The target is a DUF2007 domain-containing protein from Hyphomonadaceae: MEEIIRTNNAVELSVIDTRLTEAGIEHVVLDGFTSGMEGSIGAIPRRVLVFSEDKAAALALIEDVLKGE

The starting binder is an antibody Fv: VH: QVQLVQSGAEVKKPGSSVKVSCKASGYYSSRFGINWVRQAPGQGLEYLGIISMNDGKTNYNEKFKGRVTITADKSTSTAYMELSSLRSEDTAVYYCAQIFMWKDGLVLNFPVWGQGTMVTVSS VL: DVVMTQSPLSLPVTLGQPASISCRSSQSLVHSELGNLLYWFQQRPGQSPRRLIYQATIRASGVPDRFSGSGSGTDFTLKISRVEAEDVGVYYCMQVIQFPPTFGQGTKLEIK

Structure prediction before any mutation:
């Protein structure tokens, strides 16, 4: 699976999840282990991954999120 | 948009079988799974099993192994759940739900649910 | 199987007031790459379940921001900051760390 975006913005994650889900594109959110809950601060942003063959379609669906549109 | 549309309600006698269909449409690829979950009247949710639409592999909740069979027809994007040797306690609404799978077949998510199919088992 | 325990099982709430639902698991739901594999669903009367929160804290799209999820390990909470009439229904937590996925008993939210 390949990364399409990194973000901790809850609104962005929700939009991405909805669009990929509605398009039937399998995706996962990597949390890098929830280090903030274990006393670590500044955990890396969550990463959204898709299968390599779906990457182009996924990027097209979230183009406005990637550019802040 | 992804939709899961199930077959209509069924009334069955004890000892018979029921087969519920779940047709998926509006998805980008065939790489997804279909779960089956049931809910007896006034009760909570109970997991039955899964089929991968991609390769037809199944996994069953051991509680139902031997009575439940899940199959798929890739050409119509339809999954089927068959429950045999029906009893009155099998009376429930049966739902299909899409899943995403992670490495090693880990079931991740239930983002889309079918409308449900009422199965009533009575003499 | 992982046992999921919700409390309360019945939750009468006044419109506009906060609500809180607890979910506890019999073992840790932490995945090394995916975080907490805990999910919240809402089932309105006569409807299919609807996903509210996935991975313990991520709000699904179309879910109002008055819903939030928190917790880690074995203890999780769903909060509604201001209950509205449309929030009536049964709320379920679910784990997916171990097959088969298992659900809490449900919490019936009612307006009193």
């Amino acid at each position: 699976m390949e990364e399409i975006i990194r973000t901790n913005n809850a609104v962005e994650l929700s939009v991405i999840d909805t669009r990929l889900t509605e398009a039937g594109i399998e995706h996962v959110v990597l949390d890098g282990f929830t280090s903030g809950m274990e006393g670590s601060i500044g955990a890396i942003p969550r990463r959204v991954l898709v299968f390599s063959e779906d990457k182009a379609a996924a990027l097209a669906l979230i183009e406005d999120v990637l550019k802040g549109e | 948009q992804v939709q899961l549309v199930q077959s209509g309600a069924e009334v069955k006698k004890p000892g018979s079988s029921v087969k519920v269909s779940c047709k998926a449409s509006g998805y980008y690829s065939s790489r997804f799974g279909i779960n089956w979950v049931r809910q007896a009247p006034g009760q909570g949710l109970e997991y039955l099993g899964i089929i991968s639409m991609n390769d037809g592999k199944t996994n069953y909740n051991e509680k139902f192994k031997g009575r439940v069979t899940i199959t798929a027809d890739k050409s119509t994007s339809t999954a089927y759940m068959e429950l045999s040797s029906l009893r009155s306690e099998d009376t429930a609404v049966y739902y299909c739900a899409q899943i995403f799978m992670w490495k090693d077949g880990l079931v991740l998510n239930f983002p889309v649910w079918g409308q449900g199919t009422m199965v009533t088992v009575s003499s | 199987d992982v046992v999921m325990t919700q409390s309360p099982l019945s939750l009468p709430v006044t419109l506009g007031q906060p609500a809180s639902i607890s979910c506890r698991s019999s073992q840790s739901l932490v995945h090394s790459e995916l975080g907490n594999l805990l999910y919240w669903f809402q089932q309105r009367p006569g409807q299919s379940p609807r996903r509210l929160i996935y991975q313990a804290t991520i709000r699904a799209s179309g879910v109002p921001d008055r819903f939030s999820g928190s917790g880690s390990g074995t203890d999780f909470t769903l909060k509604i900051s201001r209950v509205e009439a449309e929030d009536v229904g049964v709320y379920y937590c679910m784990q997916v760390i171990q097959f088969p996925p298992t659900f809490g008993q449900g919490t019936k939210l009612e307006i009193k």

The site centres on target residues 21 to 31, which run from the end of a helix through a loop into a strand. Acidic target side chains (Asp17, Glu26, Glu53, Asp54) share this surface with nonpolar ones (Val28, Val29, Phe51).

Binder residues are marked VH or VL, and all others belong to the target. Numbering is sequential along each chain. Each step mutates the incumbent, the best design so far, and is judged against it. All structures and outcomes reflect a computational model's view of the interface, not a laboratory measurement. The starting Fv cannot be placed on the target with confidence.

## Step 1: VH Y28L

Replacing tyrosine with leucine in CDR-H1 leaves predicted binding about the same. Neither version has a dependable pose, so there are no contacts to compare. The starting design remains the incumbent.

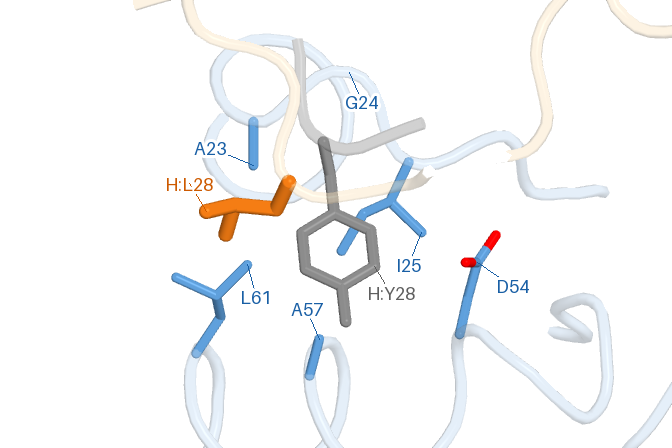
VH Y28L, with the old side chain gray, the new one orange and target residues, including Ile25, Asp54 and Ala57, blue. Each close-up shows one of several predicted models, with close polar atoms joined by dashes; the text counts only contacts that most of the models share.

## Step 2: VH G26I

Isoleucine in place of this CDR-H1 glycine is expected to hurt. A branched side chain may restrict the loop's backbone, but without a reliable pose, contacts cannot explain the result. Glycine stays.

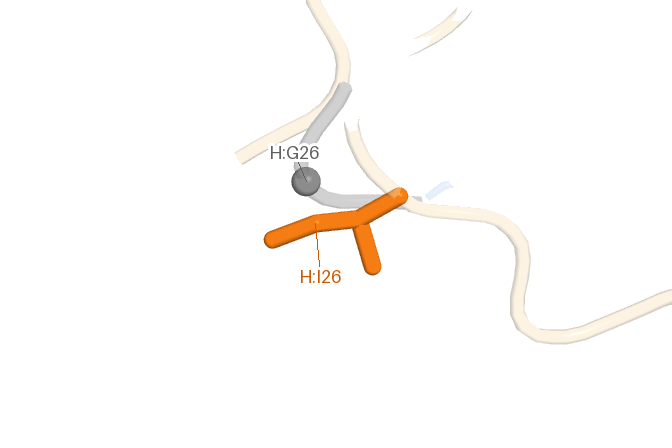
VH G26I, with no target residue close enough to draw.

## Step 3: VL Y54M

With methionine substituted for this framework tyrosine, predicted binding is essentially unchanged. Trading a ring for a flexible side chain leaves the Fv's placement uncertain, and the mutation is set aside.

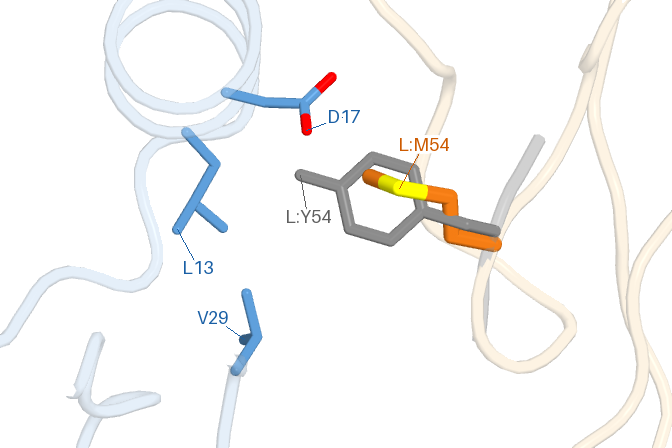
VL Y54M beside target Leu13, Asp17 and Val29.

## Step 4: VH I99G

When this CDR-H3 isoleucine becomes glycine, the modelled interface improves greatly. The Fv now adopts a well-defined pose, although VH Gly99 itself only grazes Glu26. The benefit is therefore probably indirect: less bulk, or more backbone freedom, may let neighbouring residues settle against the target. This variant becomes the incumbent.

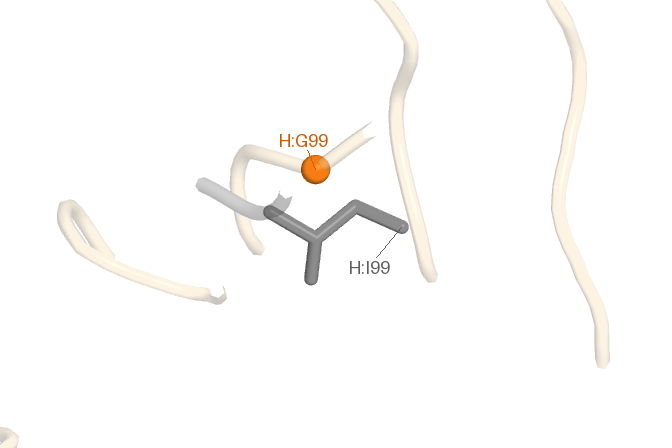
VH I99G, with no target residue within drawing distance.

## Step 5: VH G99Y

Tyrosine at the same position sharply decreases predicted affinity. The light contact with Glu26 gives way to an uncertain pose. Since isoleucine and tyrosine share this result, the loop appears to have little room here. VH Gly99 is retained.

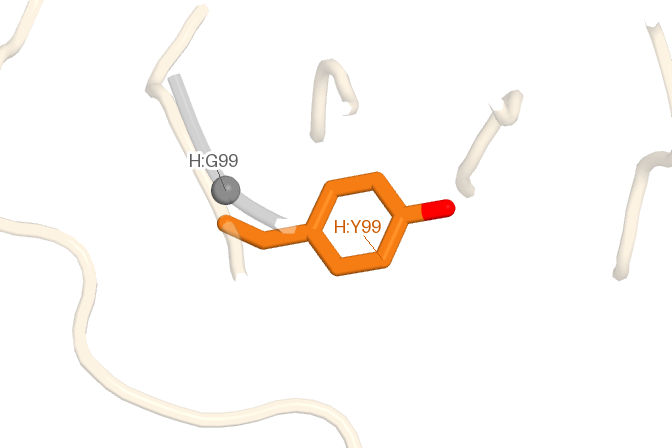
VH G99Y, with no target residue near enough to show.

## Step 6: VH F32Y

Adding a hydroxyl to this CDR-H1 phenylalanine makes little difference to predicted binding. Tyrosine rests against Glu26, which phenylalanine only brushes, and VH Tyr27, VH Arg31 and VH Trp102 gain packing contacts. However, hydrogen bonds from VH Ser29 to Gly24 and from VH Ser30 to Glu53 disappear. The gains and losses may cancel, and the incumbent stands.

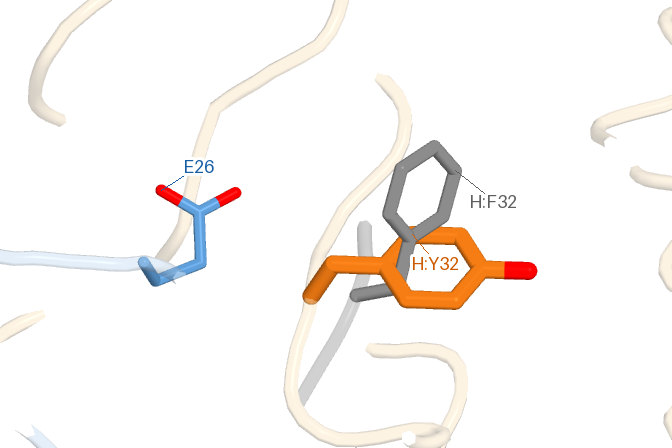
VH F32Y next to target Glu26.

## Step 7: VH F100L

Predicted affinity increases when leucine replaces this CDR-H3 phenylalanine. The aromatic ring lies against Glu26, Val28 and Phe51, whereas leucine in this model keeps only Phe51. Elsewhere, VH Tyr27 packs against Gly24 and VH Phe32 against Glu26, while VH Ser30 loses its hydrogen bond to Glu53. A smaller side chain that is still nonpolar may let CDR-H1 seat more comfortably. The mutation is carried forward with VH I99G.

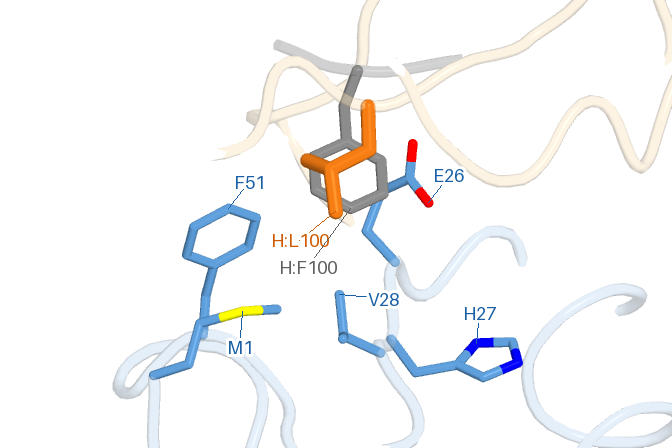
VH F100L among target Met1, Glu26, His27, Val28 and Phe51.

## Step 8: VH N109D

Changing this CDR-H3 asparagine to aspartate is expected to hurt severely. Asparagine hydrogen-bonds to Glu26 and the backbone of His27, but with aspartate no reliable pose remains. Although similar in shape, aspartate lacks the amide's hydrogen-bond donor and would bring a negative charge close to Glu26, which plausibly explains the loss. Asparagine stays.

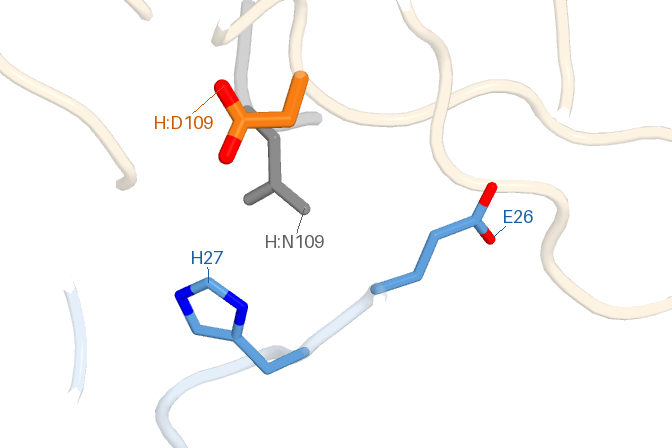
VH N109D with target Glu26 and His27.

## Step 9: VH R31V

The modelled interface deteriorates greatly when valine replaces this CDR-H1 arginine. Both residues contact Phe51, but only arginine forms a salt bridge with Glu53. Nonpolar contact alone seems unable to replace that charge pair, and the incumbent keeps arginine.

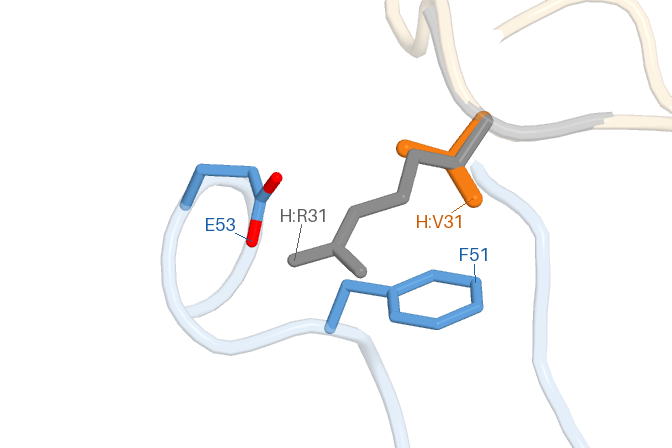
VH R31V beside target Phe51 and Glu53.

## Step 10: VH S29H

With histidine in place of this CDR-H1 serine, predicted binding is much reduced. Serine makes a backbone-to-backbone hydrogen bond with Gly24 and also hydrogen-bonds to Asp54. Histidine makes neither bond and merely skims Glu53 and Asp54.

The neighbouring VH Tyr28 also loses its backbone bond to Gly24 and its packing against Asp54, suggesting that the larger residue displaces the loop. VL Ile58 gains a contact with Val29, but the variant is dropped.

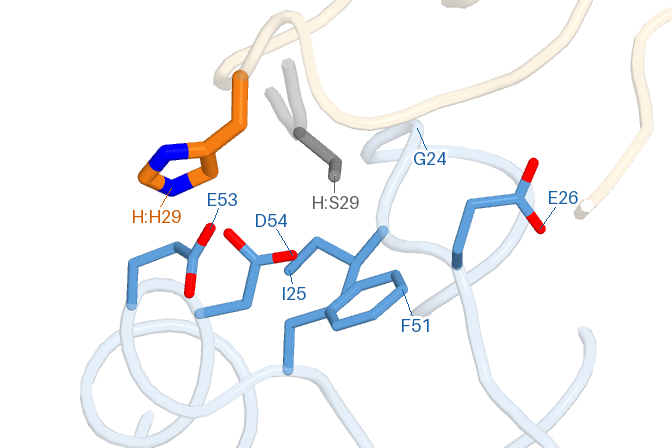
VH S29H near target Gly24, Glu53 and Asp54.

## Step 11: VH S29Y

Tyrosine at this position also brings a large decrease in predicted affinity. Both serine hydrogen bonds again give way to glancing contacts with Glu53 and Asp54. As before, VH Tyr28 loses its bond to Gly24 and VL Ile58 reaches Val29. Histidine and tyrosine can both form hydrogen bonds, so their size is the likely obstacle. Serine remains.

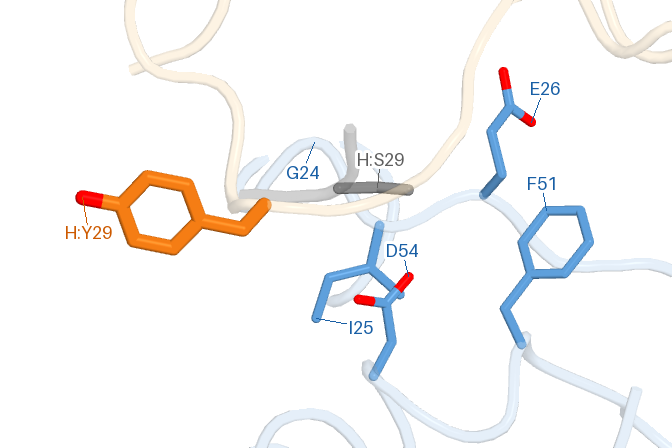
VH S29Y near target Gly24, Phe51 and Asp54.

## Step 12: VH Y28E

Exchanging this CDR-H1 tyrosine for glutamate leaves predicted binding roughly unchanged. Tyrosine lies against Ile25, Asp54 and Ala57, and its backbone bonds to those of Ala23 and Gly24. Glutamate keeps the bond to Ala23 and packs only there. VH Ser29 also loses its backbone bond to Gly24, while VH Gln98 gains contact with Glu26.

The contacts do not fully explain this tolerance. Still, both Gly24 bonds vanish at little cost, which suggests that VH Ser29 matters more for its small size or its bond to Asp54. The incumbent is retained.

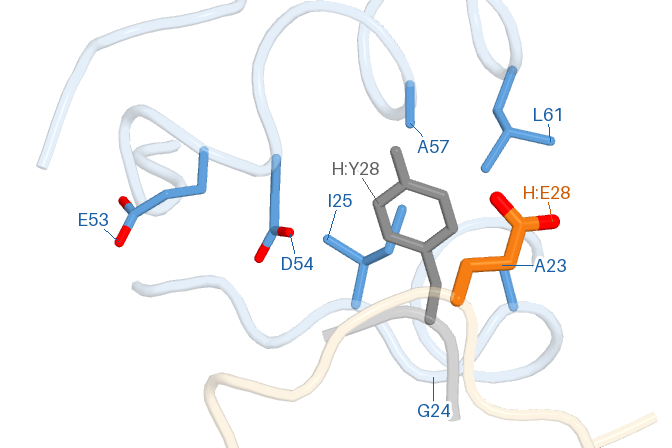
VH Y28E with target residues including Ala23, Gly24, Ile25, Asp54 and Ala57.

## Step 13: VH G99Y

Tyrosine again replaces this glycine, now beside VH Leu100, and the modelled interface deteriorates sharply. Glycine's faint contact with Glu26 is lost along with any trustworthy pose. The smaller neighbour apparently does not make room for a ring, so glycine stays.

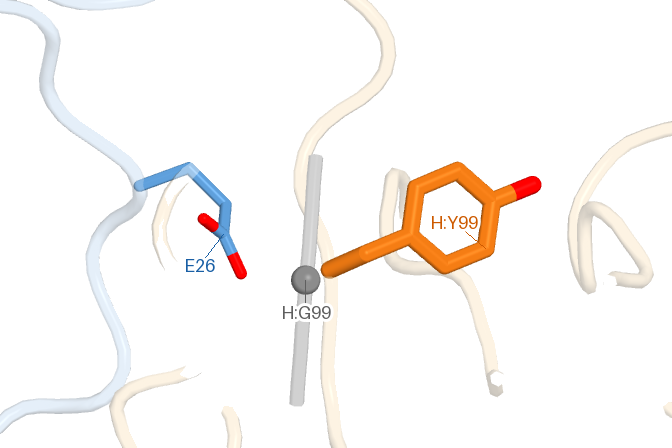
VH G99Y beside target Glu26.

## Step 14: VH L100R

Arginine in place of this CDR-H3 leucine greatly reduces predicted binding. Leucine sits against Phe51, whereas the arginine variant cannot be confidently positioned. Despite the acidic residues nearby, this spot probably suits a compact nonpolar group better than a long, charged one. Leucine is kept.

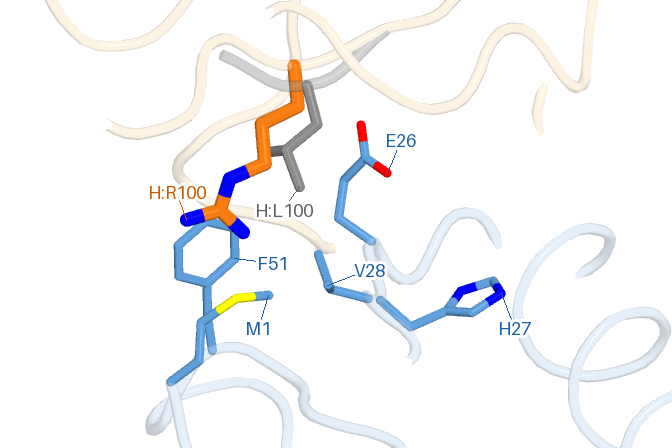
VH L100R laid onto the incumbent's pose, with target Met1, Glu26, His27, Val28 and Phe51.

## Step 15: VL I58L

Switching this CDR-L2 isoleucine to leucine is expected to help. Isoleucine packs against Arg46, while leucine only lightly touches Leu13, Val29 and Arg46. VL Thr57 also loses its hydrogen bond to Arg46. The altered branching may fit better, but the contacts do not account for the gain. The variant becomes the incumbent.

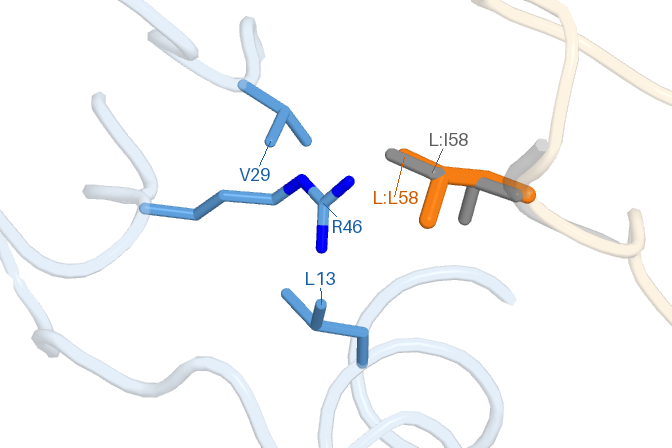
VL I58L among target Leu13, Val29 and Arg46.

## The resulting design

The best design overall combines VH I99G, VH F100L and VL I58L: VH: QVQLVQSGAEVKKPGSSVKVSCKASGYYSSRFGINWVRQAPGQGLEYLGIISMNDGKTNYNEKFKGRVTITADKSTSTAYMELSSLRSEDTAVYYCAQGLMWKDGLVLNFPVWGQGTMVTVSS VL: DVVMTQSPLSLPVTLGQPASISCRSSQSLVHSELGNLLYWFQQRPGQSPRRLIYQATLRASGVPDRFSGSGSGTDFTLKISRVEAEDVGVYYCMQVIQFPPTFGQGTKLEIK

Its interface is modelled with confidence, and predicted binding is greatly improved over the start.

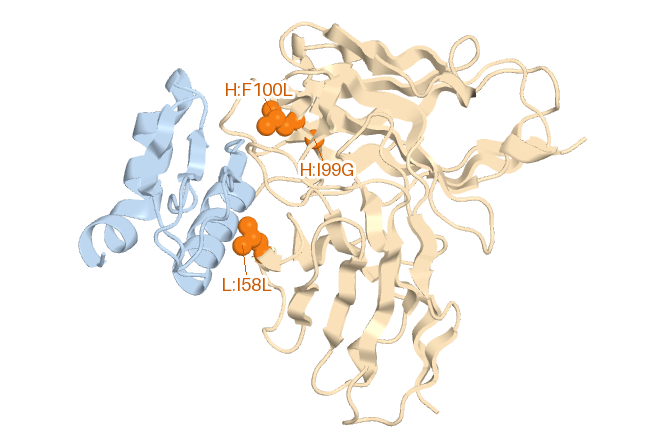
The whole complex, with the target pale blue, the binder pale orange and side chains that differ from the start as orange spheres.

## What the target wants

The predictions favor polar partners for the target's acidic residues. Arginine at VH 31 pairs with Glu53, serine at VH 29 bonds to Asp54, and asparagine at VH 109 bonds to Glu26 and the His27 backbone. The final model also places VH Gln98 at Glu26, VL Arg51 in a salt bridge with Asp17, and VH Trp102 against Met1 and Val28, although no step tests these three.

For fit, the predictions favor glycine at VH 99, leucine at VH 100 against Phe51, and leucine at VL 58. VH 28 and VH 32 tolerate the substitutions tried. The changes to avoid are bulk at VH 99 or VH 29, arginine at VH 100, an acid at VH 109 facing Glu26, and loss of the positive charge at VH 31.